# Mutating a Minibinder Against a Bacterial Antitoxin

The target was a bacterial antitoxin, or possibly one domain of it.

Target sequence: MVNTTKELSGYRLSKAEQDLLAAKLLFDNNHYAQSLNRSYYAIFHAVRSLLAFDKFDSKKHSGIISYFINNYVKSGMIDEKYSQMLTKAQRLRLDSDYDDLYVADKETAKKQLDDAKEFISVIESFIKQNKS

Starting binder, 65 residues: QDANGLTPAERKRLEDLVKILLILIGIYIGDIKEDIDSDPEETRRSAKYLIKTIKDLAAAIEKLV

A model of the two together, with the target as the first chain:
Amino acid sequence: MVNTTKELSGYRLSKAEQDLLAAKLLFDNNHYAQSLNRSYYAIFHAVRSLLAFDKFDSKKHSGIISYFINNYVKSGMIDEKYSQMLTKAQRLRLDSDYDDLYVADKETAKKQLDDAKEFISVIESFIKQNKS
Amino acid sequence: QDANGLTPAERKRLEDLVKILLILIGIYIGDIKEDIDSDPEETRRSAKYLIKTIKDLAAAIEKLV
């Protein structure tokens, strides 16, 4: 129902904002691999906040990502730039699983933190313009 | 060091590290609760990041004290 969908979307957006705060705290304390992980989750939960309005869910992160790209980016509703941000964040997170000390440099973590902030802002604006 | 064994700067850093640990533990537990019945692969990844976060912050706290 509409009220339940709005509540689920709001909950997921608040999780995205918590993830962004955590990514910043980790970054400020030189924990760059963990900061990259949280930046990805910030983006991922922002996507899920939007997909709540489609009542779409998936057992796997890849299903969520694929649905967003196919239904919001390829359709032209959301700029292709944000598909690239999402897939880059996912790739960097997966790479960091194997070599946290090597992969996670400061410049990369900072870029991902900034991208996550922009991504959340775009999704929030899109929801306000198109789902309220 | 002061009479309590930590300088004011060391005390602030310890407080910040503990605060970060508590926030992140809560976040990873929330991720696990959301995924445990529907995404076992992501549940396992979240558990791995929880463990790594605890180890890294514990090491930072150990250096301080």

The site was mostly helical. It included a hydrophobic patch at target Leu25 and Leu26, a basic region around target Lys15, Arg38 and Arg48, and a stretch of mixed charge from target Arg93 to Asp100. The binder met it with two helices and their connecting loop.

All structures and binding outcomes here were predicted, and none was tested by experiment. Each mutant was made from, and compared with, the best design so far, called the parent.

## 1. Positions 45 and 49

Introduced into the binder, arginine 45 to lysine and tyrosine 49 to lysine compromised predicted affinity. In the parent's second helix, Arg45 formed a salt bridge with target Asp97, while Tyr49 hydrogen-bonded to target Ser96 and Asp97. The mutant could not be placed reliably on the target, so the lysines' contacts were unknown.

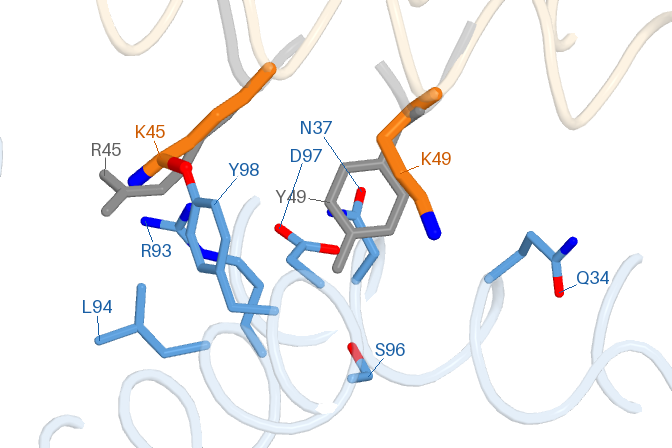
Arginine 45 and tyrosine 49 to lysine, with old side chains gray, new ones orange, and target residues including Arg93 and Asp97 blue. In every panel, a dashed line is a polar contact in that particular model; the text counts only contacts that most of the models share.

## 2. Positions 42 and 45

Once glutamate 42 to asparagine and arginine 45 to leucine were introduced, the design became a tighter binder in the prediction. Binder Asn42 hydrogen-bonded to target Arg93, replacing a salt bridge and giving up a bond to target Tyr41. Binder Leu45 lay against target Arg93, Leu94 and Asp97. Removing a positive charge beside target Arg93 may have outweighed the lost salt bridges, although neither mutation was tested alone. This mutant became the parent.

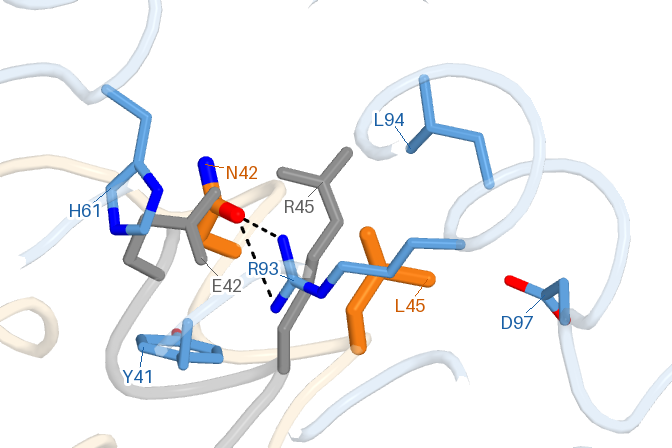
Glutamate 42 to asparagine and arginine 45 to leucine, with target His61, Arg93 and Asp97.

## 3. Positions 27 and 28

Isoleucine 27 to histidine and tyrosine 28 to leucine were predicted to render the binder less potent than the parent. In the first helix, Ile27 had rested against target Gln18 and Arg38, while Tyr28 only grazed the target. No dependable arrangement emerged for the mutant, and the two effects could not be separated.

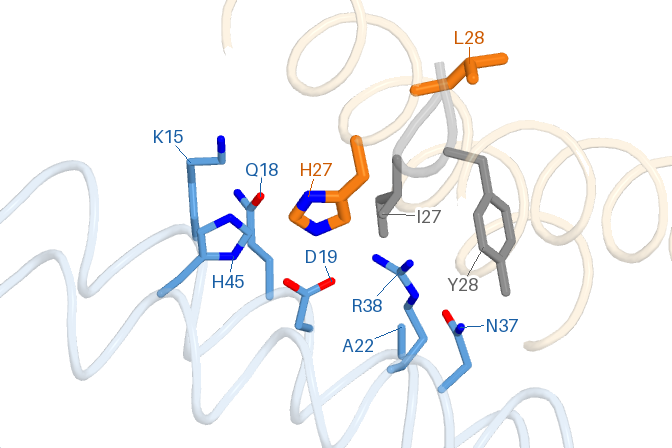
Isoleucine 27 to histidine and tyrosine 28 to leucine, with target Gln18, Asn37 and Arg38.

## 4. Positions 52 and 56

Bearing lysine 52 to alanine and aspartate 56 to isoleucine, the binder was predicted to bind less strongly. Both original second-helix residues had engaged target Gln34, the lysine by packing and the aspartate by a hydrogen bond. Their nonpolar replacements hardly reached the target, suggesting that a useful polar contact had gone uncompensated. Binder Asp39 and Ser46 also lost hydrogen bonds.

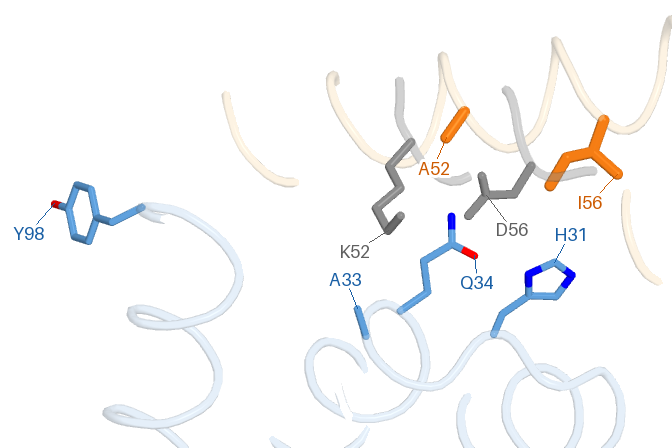
Lysine 52 to alanine and aspartate 56 to isoleucine, with target His31 and Gln34.

## 5. Positions 34 and 49

The mutant with glutamate 34 to arginine and tyrosine 49 to glutamate seemed, as modelled, to bind less strongly than the parent. First-helix Glu34 had formed salt bridges with target Lys15 and Arg48, whereas arginine put a like charge beside the latter. Binder Glu49 paired with target Arg93 but also sat near acidic target Asp97. Repulsion at either position may have contributed.

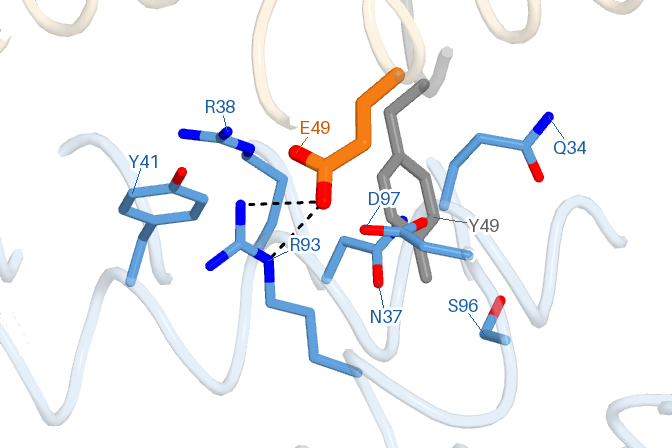
Tyrosine 49 to glutamate, with target Asn37, Arg93 and Asp97.

## 6. Positions 53 and 56

Introduced into the second helix, threonine 53 to asparagine and aspartate 56 to asparagine severely compromised predicted affinity. Binder Thr53 had brushed target Gln34, and binder Asp56 had hydrogen-bonded to it. Asparagine can also form hydrogen bonds, and with the mutant's placement uncertain, the contacts did not explain so large a loss.

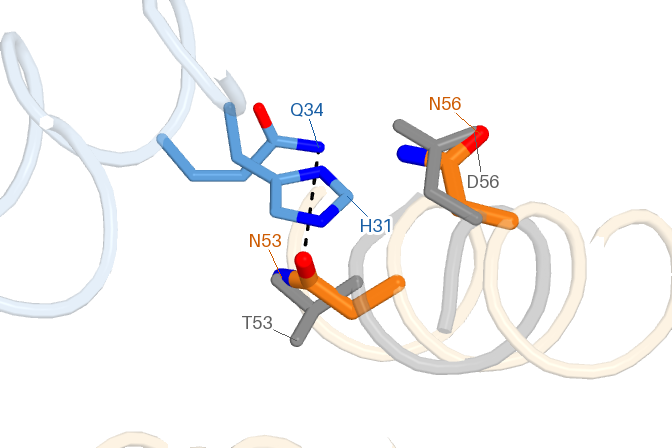
Threonine 53 and aspartate 56 to asparagine, with target His31 and Gln34.

## 7. Positions 40 and 45

Once proline 40 to tyrosine and leucine 45 to phenylalanine were introduced, the design became a weaker predicted binder. Binder Pro40, early in the second helix, had no lasting contact, but Leu45 fitted against target Arg93, Leu94 and Asp97. An aromatic ring may have been too bulky there, though no trustworthy complex was available to show it.

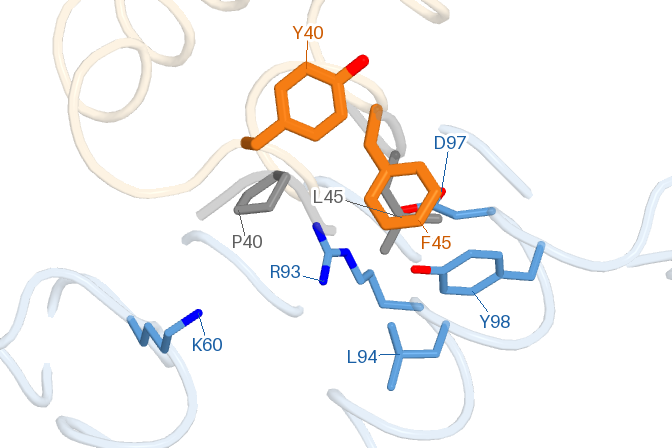
Proline 40 to tyrosine and leucine 45 to phenylalanine, with target Lys60, Leu94 and Asp97.

## 8. Positions 24, 40 and 41

Leucine 24 to proline, proline 40 to glutamate and glutamate 41 to glutamine were predicted to leave the binder less potent. Binder Leu24 had packed against target Leu26, while the other two positions made little contact. Proline lacks the backbone amide hydrogen that a helix uses, so it plausibly disturbed the first helix. The mutant's binding geometry remained unresolved.

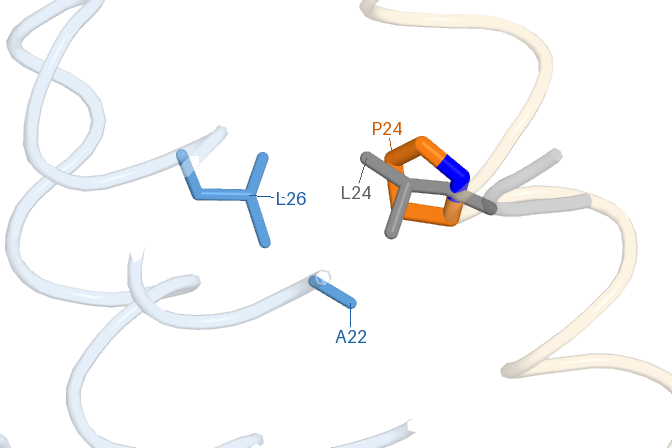
Leucine 24 to proline, with target Ala22 and Leu26.

## 9. Positions 42 and 49

Bearing asparagine 42 to glutamate and tyrosine 49 to lysine, the binder was expected to bind less strongly. Both parent residues had hydrogen-bonded to target Arg93, the asparagine to its side chain and the tyrosine to its backbone. Changing both may have loosened that hold, but the new contacts could not be assigned.

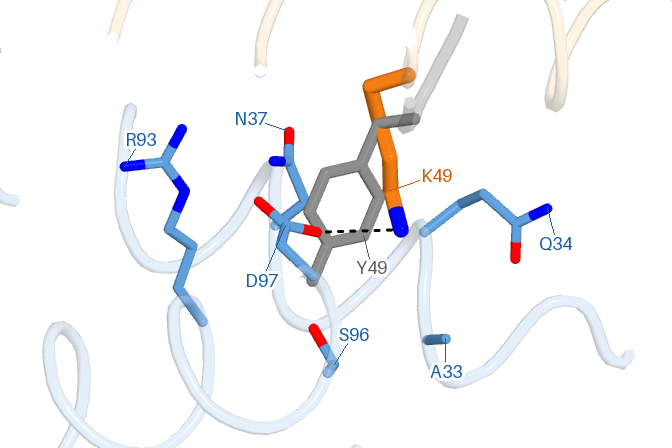
Tyrosine 49 to lysine, with target Gln34, Asn37 and Arg93.

## 10. Positions 45, 49 and 56

With leucine 45 to lysine, tyrosine 49 to arginine and aspartate 56 to phenylalanine, the mutant seemed in the prediction to bind far less strongly. These mutations replaced two residues that packed around target Arg93 and one that hydrogen-bonded to target Gln34. Added positive charge near that arginine may have hurt, although the mutant had no reliable placement.

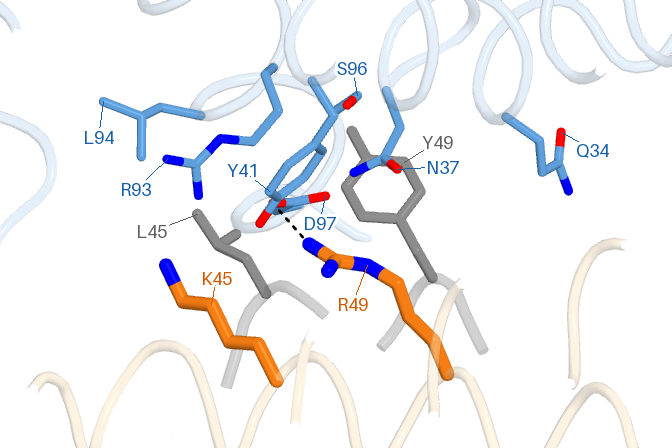
Leucine 45 to lysine and tyrosine 49 to arginine, with target Arg93, Leu94 and Asp97.

## 11. Positions 20, 27 and 38

Introduced together, isoleucine 20 to leucine, isoleucine 27 to histidine and serine 38 to glutamate greatly improved predicted affinity. Binder Leu20 stayed against target Leu25 and also reached target Asn29. Binder His27 kept the old packing, extended it to target Asp19 and Ala22, and hydrogen-bonded to target Asp19 and Arg38. In the loop, position 38 exchanged a hydrogen bond with target Lys59 for one with target Lys60.

Histidine can both donate and accept hydrogen bonds, which may suit a place between an acid and a base. Yet it had also appeared in mutant 3, so any benefit apparently depended on the accompanying residues. All three mutations were carried forward.

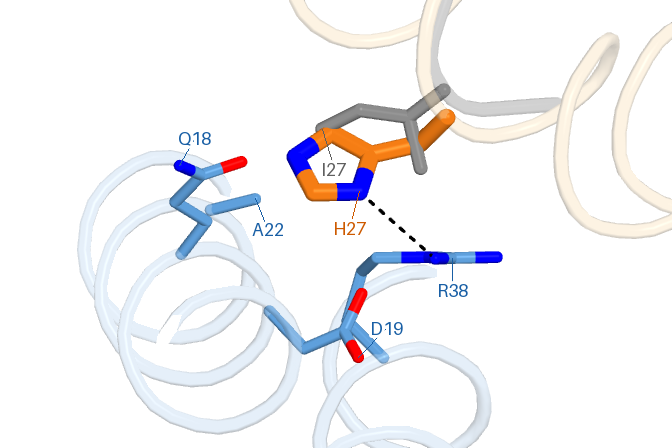
Isoleucine 27 to histidine, with target Gln18, Asp19, Ala22 and Arg38.

## 12. Positions 34 and 49

Once glutamate 34 to aspartate and tyrosine 49 to lysine were introduced, predicted binding became far weaker. Binder Glu34 had linked target Lys15, His45 and Arg48, and binder Tyr49 had packed broadly, including against target Asn37 and Arg93. Aspartate kept the charge but perhaps lacked the reach, an idea the uncertain complex could not confirm.

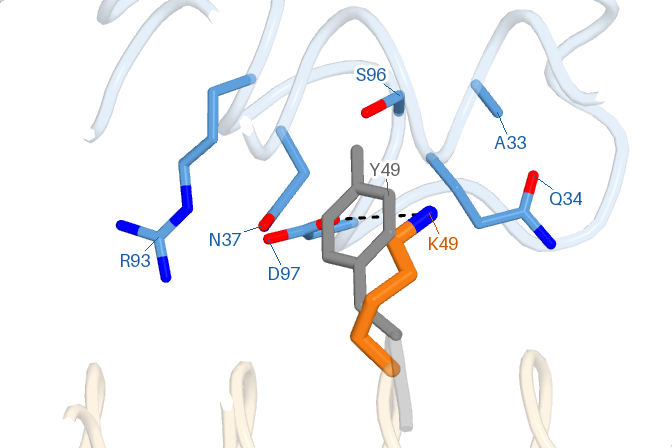
Tyrosine 49 to lysine, with target Ala33, Asn37 and Arg93.

## 13. Positions 31 and 48

Aspartate 31 to isoleucine and lysine 48 to arginine were computed to render the binder far less potent. Binder Asp31 had formed a salt bridge with target Arg38, and binder Lys48 one with target Asp97. No credible binding mode emerged. Isoleucine cannot form an ion pair, making it the likelier culprit.

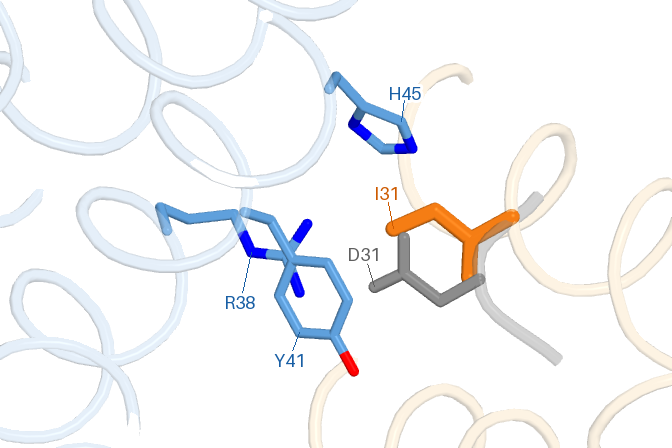
Aspartate 31 to isoleucine, with target Arg38, Tyr41 and His45.

## 14. Positions 49 and 62

Bearing tyrosine 49 to lysine and glutamate 62 to lysine, the binder was predicted to bind more strongly. Binder Lys49 traded the tyrosine's broad packing and hydrogen bond for a salt bridge with target Asp97. Binder Arg44 lost its own bridge to that residue, while binder Glu41 gained a hydrogen bond to target Tyr98. Position 62 had no persistent contact before or after.

Lys49 had accompanied losses in mutants 1, 9 and 12, each of which also altered another interface residue. Its effect therefore seemed to depend on context, and an indirect contribution from binder Lys62 remained possible. This mutant became the parent.

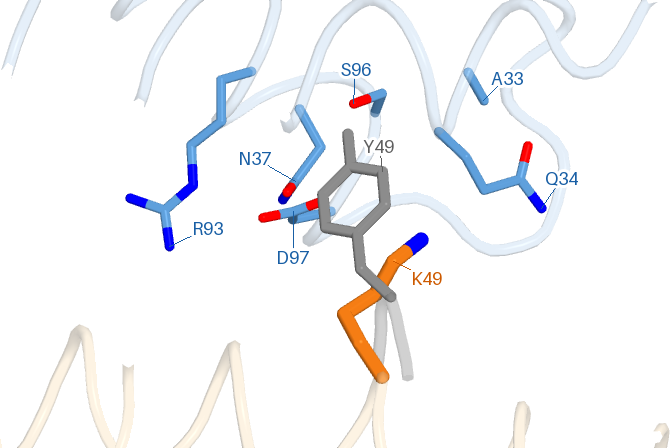
Tyrosine 49 to lysine, with target Arg93, Ser96 and Asp97.

## 15. Positions 24, 38 and 49

The mutant with leucine 24 to valine, glutamate 38 to arginine and lysine 49 to arginine seemed, by computation, to bind far less strongly. The smaller binder Val24 no longer reached target Gln34. Binder Arg38 paired with target Asp57 but approached the like-charged target Arg48, and binder His27 lost a hydrogen bond. Because binder Arg49 kept the bridge to target Asp97, the loss may have arisen from the other changes.

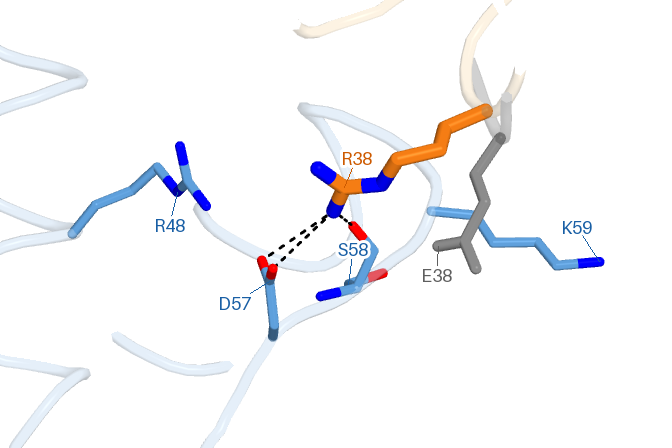
Glutamate 38 to arginine, with target Arg48, Asp57 and Lys59.

## 16. Positions 17 and 49

Introduced into the parent, leucine 17 to glutamate and lysine 49 to phenylalanine sharply reduced predicted affinity. First-helix Glu17 turned a glancing contact with target His31 into a hydrogen bond. Binder Phe49 lay against target Ala33, Gln34 and Asp97 without a salt bridge, and binder Glu41 and Lys48 lost their bonds to target Tyr98. The added packing apparently could not replace these polar interactions.

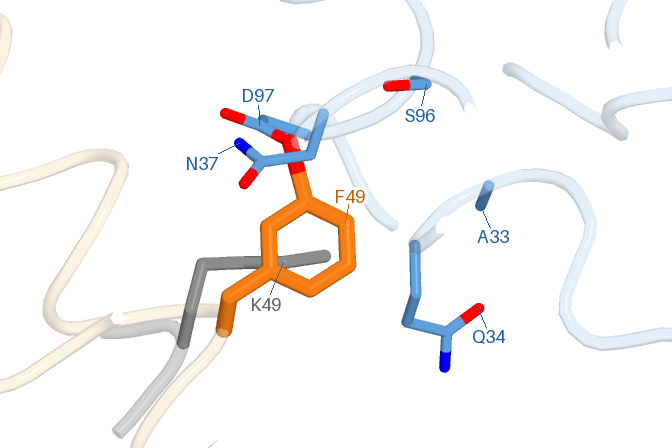
Lysine 49 to phenylalanine, with target Ala33, Gln34 and Asp97.

## 17. Positions 31 and 39

Once aspartate 31 to asparagine and aspartate 39 to alanine were introduced, the design became a much weaker predicted binder. Neutral asparagine could not retain the salt bridge to target Arg38. The binder's loop also lost the aspartate that had met target Lys60 and the backbone of target His61. Either change may have mattered, and the mutant could not be positioned with confidence.

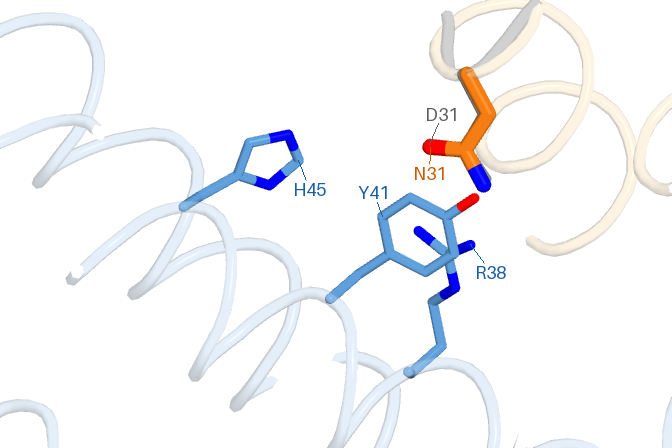
Aspartate 31 to asparagine, laid onto the parent's pose, with target Arg38, Tyr41 and His45.

## 18. Positions 45 and 49

Leucine 45 to phenylalanine and lysine 49 to valine were predicted to make the binder much less potent. Binder Leu45 had nestled against target Asp97 and Tyr98, and binder Lys49 had paired with that aspartate. Excess bulk and a missing charge were plausible causes, although the modelled complex was too uncertain to interpret.

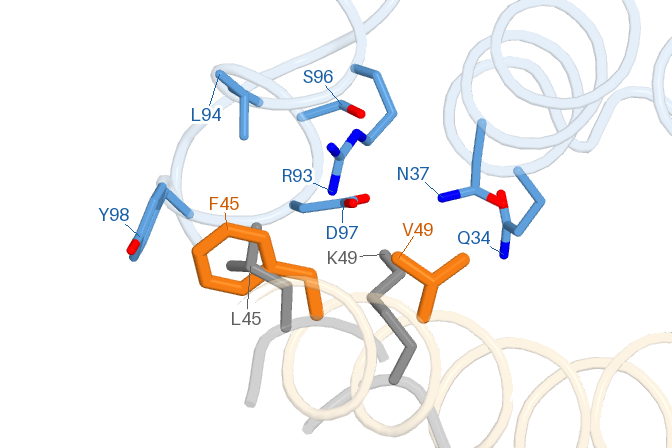
Leucine 45 to phenylalanine and lysine 49 to valine, with target Arg93, Asp97 and Tyr98.

## What the predictions favored

The best design overall was mutant 14, predicted to bind far better than the start. It combined the mutations of mutants 2, 11 and 14.

Final sequence: QDANGLTPAERKRLEDLVKLLLILIGHYIGDIKEDIDEDPENTRLSAKKLIKTIKDLAAAIKKLV

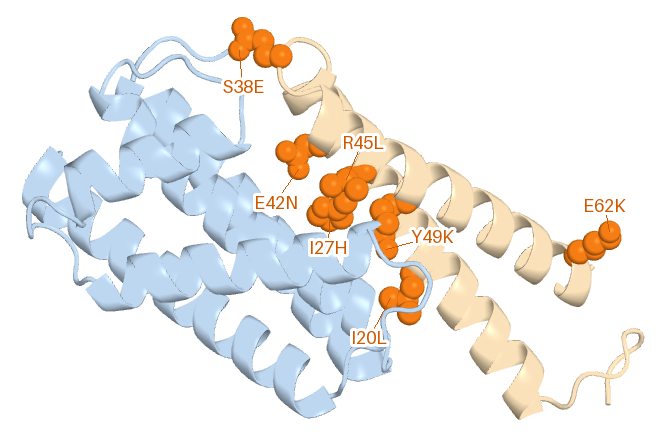
The whole final complex, with the target pale blue, the binder pale orange and side chains that differ from the start as orange spheres.

Mutations always came in groups, so preferences at single positions remained inferences. On the binder's first helix, the predictions favored leucines at 20 and 24 against the target's hydrophobic patch, and histidine at 27 between target Asp19 and Arg38, with binder Tyr28 retained. They also favored acids facing the basic region: aspartate at 31 and the longer glutamate at 34. In the loop, binder Glu38 and Asp39 held the target from Lys59 to His61.

On the second helix, they favored neutral, polar asparagine at 42 beside target Arg93, leucine at 45, and lysines at 48 and 49 facing target Asp100 and Asp97. Lysine at 49 was favored only alongside lysine at 62, with the other interface residues intact.

Changes to avoid, judging by the disfavored combinations, were proline within the first helix, loss of the acids at 31 or 56, a shorter acid at 34, arginine near target Arg48, and phenylalanine or a positive charge at 45.